Interface swaps in an antibody Fv against Pseudomonas Cas2

The target was the CRISPR-associated protein Cas2 from Pseudomonas. The site comprised a helical face rich in charged residues and neighbouring strands joined by a short loop.

Target sequence: MIRVLLTLDLIKSEDERTKFYAFLSEKGWKKTKDVDTVWTITFPELNDGIASSRKEAKVKIRDIFYEAAKKLKLKEISYIAQIGNQEFISRVIEKRNGEYGCFARELYPSKV

Starting Fv: VH: EVTLKESGPALVKPTQTLTLTCTFSGFLLNSYLIAVGWIRQPPGKALEWLANIFFDDRKLYNPSLKNRLTISKDTSKNQVVLTMTNMDPVDTATYYCARIDFGYYIVWGQGTMVTVSS VL: DIQMTQSPSSLSASVGDRVTITCLASEDIVDELAWYQQKPGKAPKLLIYAASLLGSGVPSRFSGSGSGTDYTLTISSLQPEDFATYYCQQQQYPPLTFGGGTKVEIK

Numbering is sequential along each chain. All structures and binding outcomes here were computed, and none was measured.

Candidate 1 swapped heavy-chain F to R at position 102, light-chain D to W at position 31 and light-chain E to F at position 32. Predicted binding was enhanced, making it the current lead. W31 traded a salt bridge with target K55 for packing against K55, K58 and V59. F32 gave up polar bonds to target R62 and Y66 and rested against R62 and C102. R102 left target D63 for R62, Y66, E99 and Y100. Aromatic rings may suit the long hydrocarbon stems of lysine and arginine, but no single swap could be credited.

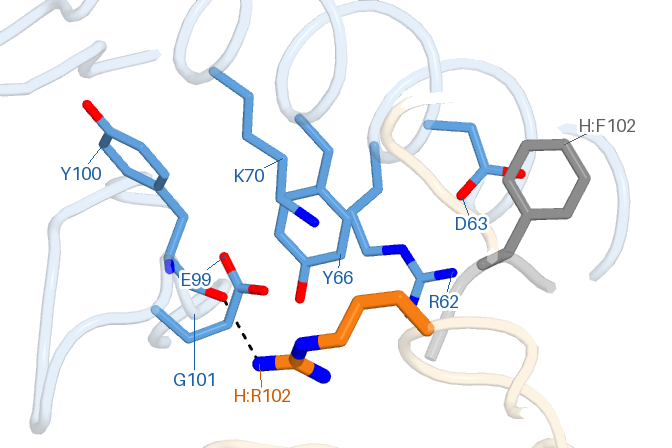
Heavy-chain F to R at position 102, old side chain gray and new orange, with target R62, D63, Y66 and E99 in blue. These views use one predicted model apiece and draw its polar contacts as dashes; a bond that most other predictions lack is treated as absent in the text.

Candidate 2, light-chain P to L at position 94, showed a large loss in predicted affinity. Proline had touched target E99 and formed a backbone hydrogen bond with N97. Its rigidity may have shaped the loop, although the variant could not be placed reliably.

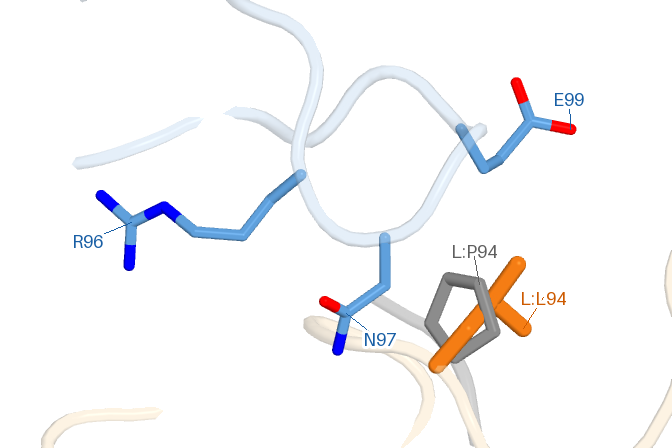
Light-chain P to L at position 94, overlaid on the earlier pose, with target N97 and E99.

According to the prediction, candidate 3, heavy-chain R to I at position 102, bound better and became the current lead. Isoleucine kept the backbone hydrogen bond to target R62 and the packing against Y66, while dropping E99 and Y100. Removing a positive charge near target K70 probably outweighed those losses.

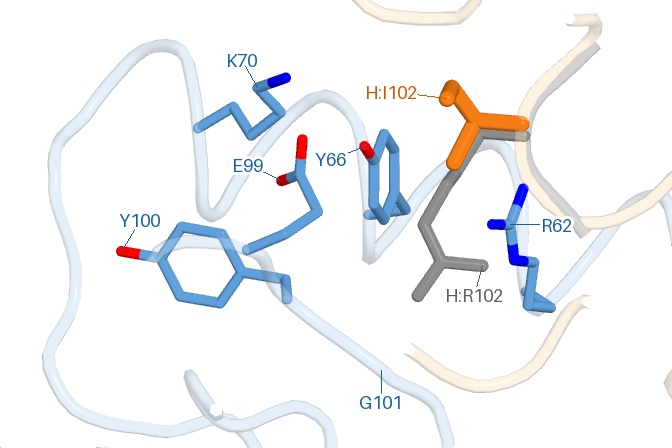
Heavy-chain R to I at position 102, with target R62, Y66 and K70.

Candidate 4 combined heavy-chain D to Y at position 101 with light-chain W to D at position 31. The computed outcome was strongly negative for binding. Aspartate regained the salt bridge to target K55 but surrendered tryptophan's broad packing. That seemed the likelier cause, although position 101, which had no stable target contact either way, could have acted indirectly.

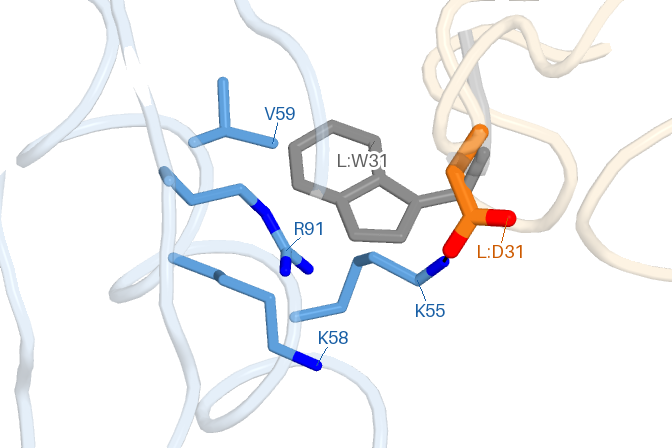
Light-chain W to D at position 31, with target K55, K58 and V59.

Candidate 5 changed light-chain W to R at position 31. Predicted binding was severely impaired, and no dependable pose emerged. Arginine presumably brought repulsion to target K55 and K58, where the ring had lain.

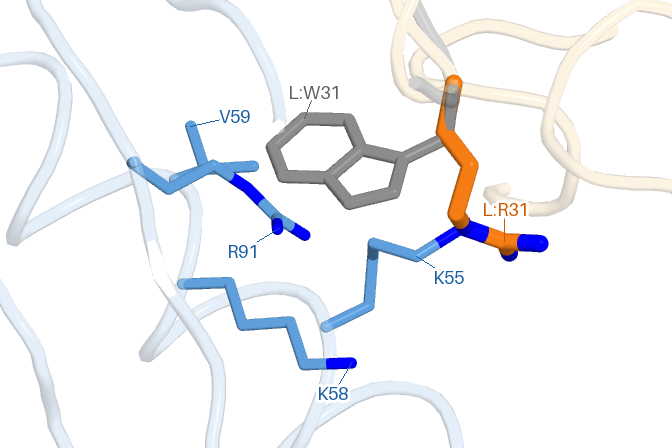
Light-chain W to R at position 31, overlaid on the earlier pose, with target K55, K58 and V59.

Candidate 6, heavy-chain Y to R at position 104 with light-chain Y to F at position 93, gave parity in predicted affinity and was not kept. R104 replaced a hydrogen bond to target D63 with a salt bridge. F93 shifted from target N97 toward E99, Y100 and G101, and other light-chain polar bonds to K55, R96 and N97 disappeared. Gains and losses may have cancelled.

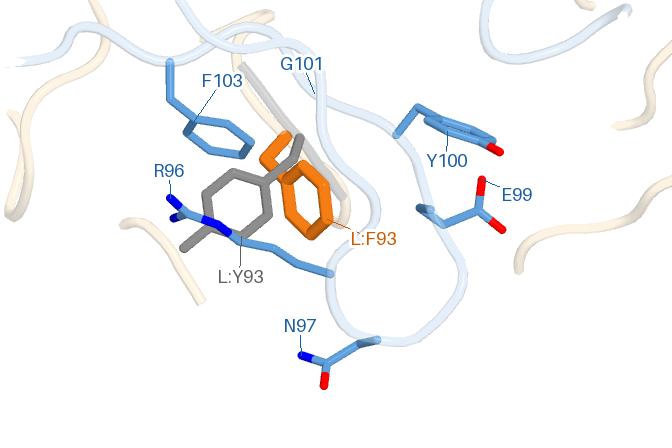
Light-chain Y to F at position 93, with target R96, N97, E99 and F103.

Candidate 7, heavy-chain Y to F at position 32, was predicted to bind worse than the current lead. The ring stayed against target K70 and K71 and gained a backbone hydrogen bond to K70, but lost E67, suggesting that the hydroxyl supported that contact.

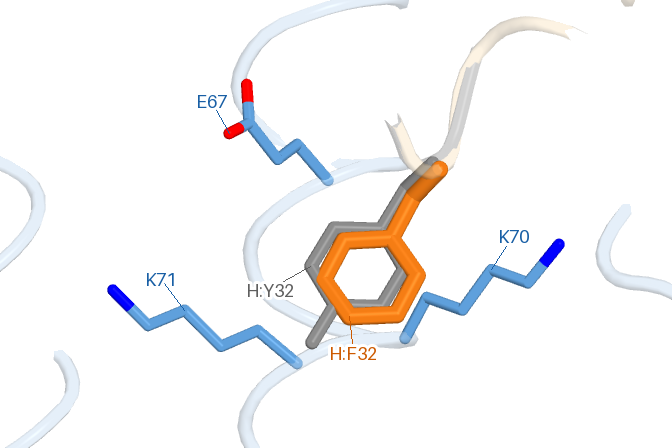
Heavy-chain Y to F at position 32, with target E67, K70 and K71.

Computed against the current lead, candidate 8, light-chain F to L at position 32, was strongly negative for binding. Leucine reached target R62 but not C102, and heavy-chain I102 lost its contacts with target R62 and Y66. The smaller side chain apparently unsettled the neighbouring loop.

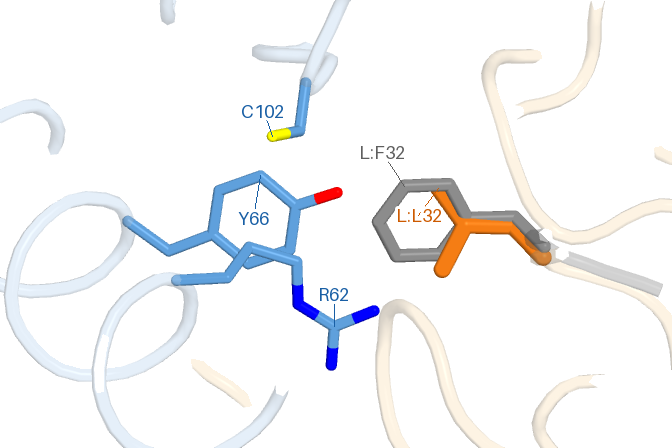
Light-chain F to L at position 32, with target R62, Y66 and C102.

Candidate 9 made two heavy-chain swaps, R to E at position 58 and Y to R at position 104. Predicted binding improved, and it became the current lead. R58 had paired with target E99 but sat near the like-charged K70, whereas E58 formed a salt bridge with K70. R104 paired with target D63 and kept V59. Because R104 had brought no net gain in candidate 6, the charge reversal plausibly mattered, though neither swap was tested alone.

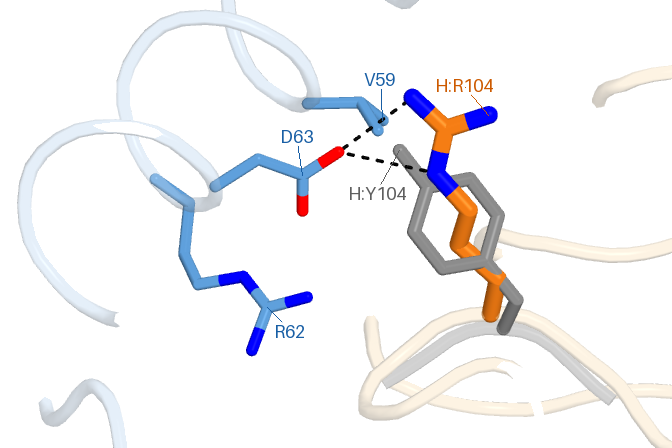
Heavy-chain Y to R at position 104, with target V59, R62 and D63.

Candidate 10 carried heavy-chain E to D at position 58, heavy-chain Y to E at position 105 and light-chain Q to L at position 92. Predicted affinity was level, so the current lead stood. D58 preserved the bridge to target K70 but approached the like-charged E99. L92 exchanged a hydrogen bond to the target C102 backbone for packing, perhaps an even trade. Position 105 made no lasting contact.

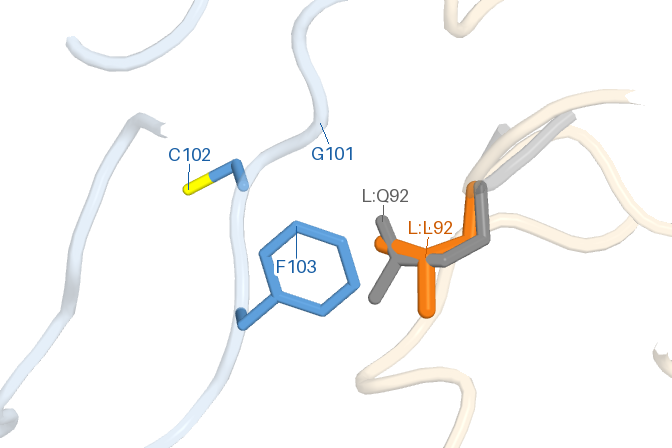
Light-chain Q to L at position 92, with target G101, C102 and F103.

According to the prediction, candidate 11, light-chain Q to N at position 91, bound much like the current lead, and it was set aside. Neither amide engaged the target consistently.

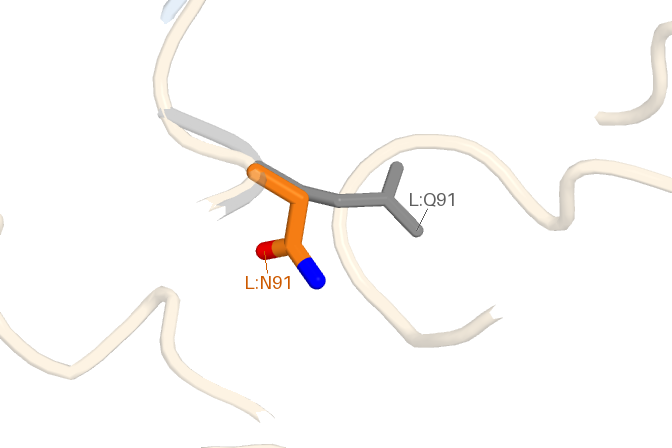
Light-chain Q to N at position 91, with no target residue near enough to draw.

Candidate 12 paired light-chain F to Q at position 32 with light-chain P to L at position 94. The computed outcome was negative for binding. Q32 replaced ring packing with a hydrogen bond to the target C102 backbone. L94 still touched target E99, but light-chain positions 1, 93 and 94 all lost target N97, consistent with proline organising that corner.

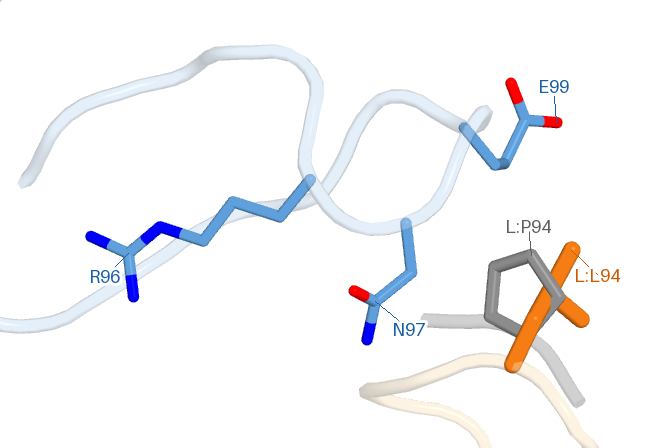
Light-chain P to L at position 94, with target R96, N97 and E99.

Candidate 13 swapped heavy-chain E to A at position 58, light-chain F to T at position 32 and light-chain A to E at position 51. There was no net effect on predicted binding, and it was not kept. The bridge to target K70 vanished and T32 only grazed target R62. New salt bridges, from E51 to target K55 and heavy-chain R104 to target E56, may have compensated.

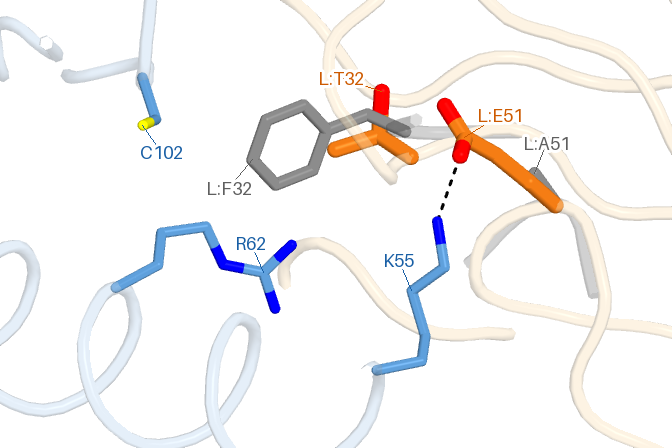
Light-chain F to T at position 32 and A to E at position 51, with target K55, R62 and C102.

Candidate 14 combined heavy-chain R to Y at position 104, light-chain Q to K at position 92 and light-chain Y to W at position 93. Predicted affinity fell sharply. The replaced residues had engaged target D63, R96, C102 and F103, among others, but without a credible pose the cause remained unresolved.

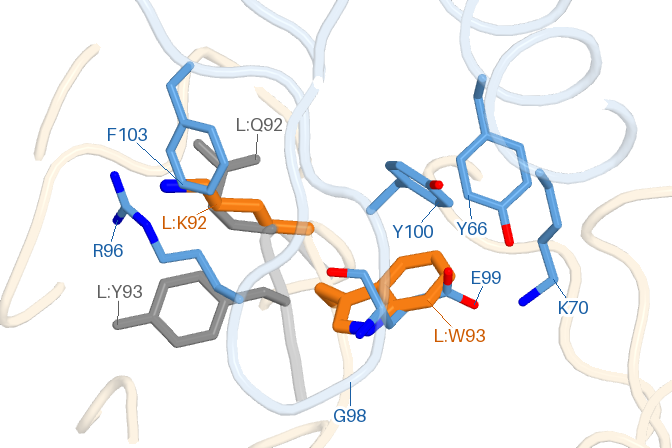
Light-chain Q to K at position 92 and Y to W at position 93, overlaid on the earlier pose, with target R96, E99 and F103.

Candidate 15, light-chain S to T at position 52 with light-chain Y to W at position 93, was predicted to bind worse than the current lead. Position 52 only brushed target K55 either way. W93 kept target R96 and N97 but lost F103, suggesting that the larger ring fitted poorly.

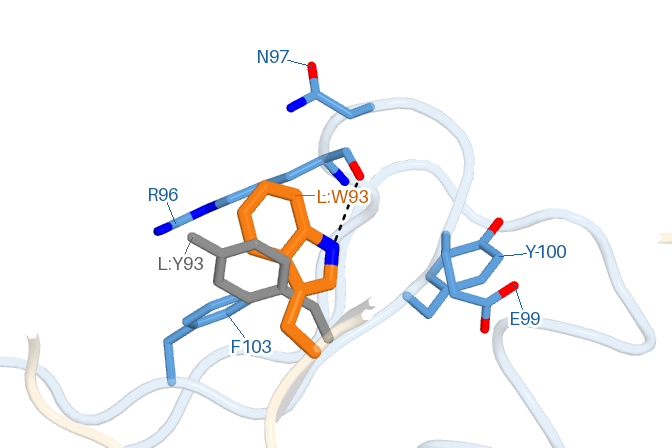
Light-chain Y to W at position 93, with target R96, N97 and F103.

Candidate 16 made two light-chain swaps, L to S at position 53 and Q to V at position 92. The computed outcome was strongly negative for binding. Leucine had covered target S52, K55 and E56, whereas serine hardly reached K55. Valine kept target F103 but lost the hydrogen bond to C102. Either loss could have contributed.

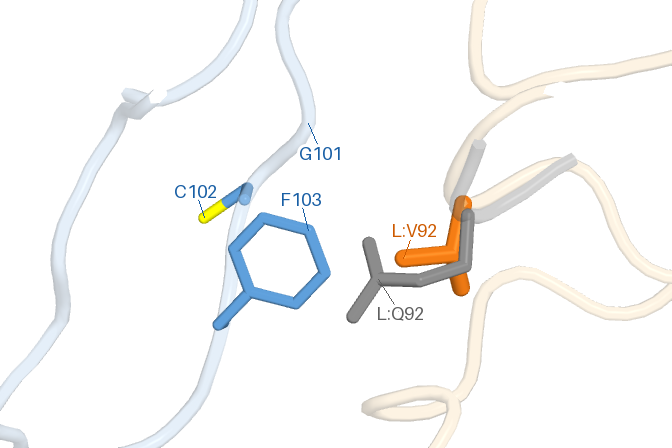
Light-chain Q to V at position 92, with target G101, C102 and F103.

Candidate 9 was the best design overall, with predicted binding far better than the start. It carried heavy-chain E58, I102 and R104 and light-chain W31 and F32.

Final Fv: VH: EVTLKESGPALVKPTQTLTLTCTFSGFLLNSYLIAVGWIRQPPGKALEWLANIFFDDEKLYNPSLKNRLTISKDTSKNQVVLTMTNMDPVDTATYYCARIDIGRYIVWGQGTMVTVSS VL: DIQMTQSPSSLSASVGDRVTITCLASEDIVWFLAWYQQKPGKAPKLLIYAASLLGSGVPSRFSGSGSGTDYTLTISSLQPEDFATYYCQQQQYPPLTFGGGTKVEIK

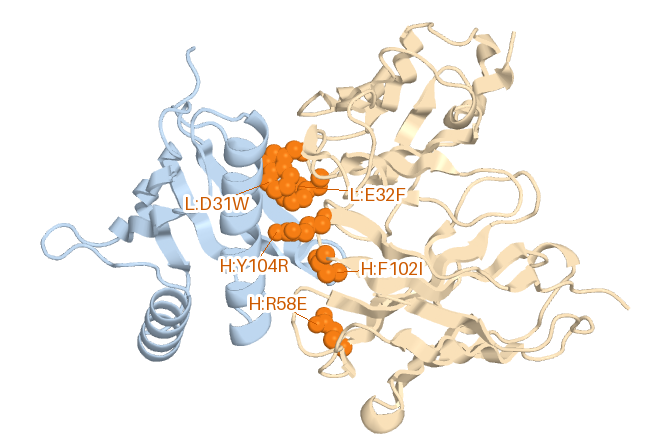
The final complex, target pale blue and binder pale orange, with side chains that differ from the start as orange spheres.

Along the target helix, the predictions favored light-chain aromatics: W31 over target K55, K58 and V59, and F32 between target R62 and C102, with hydrophobic light-chain L53 nearby. On the heavy chain they favored tyrosine at position 32, a nonpolar side chain at 102, and an acid at 58 together with arginine at 104, facing target K70 and D63 respectively. At the strands and loop, they favored light-chain Y93, P94 and a residue at 92 reaching both target C102 and F103. They disfavored positive charge beside the target's lysines, leucine for that proline, tryptophan at light-chain position 93, and smaller side chains at light-chain positions 31, 32 and 53, although threonine at 32 was tolerated alongside new salt bridges.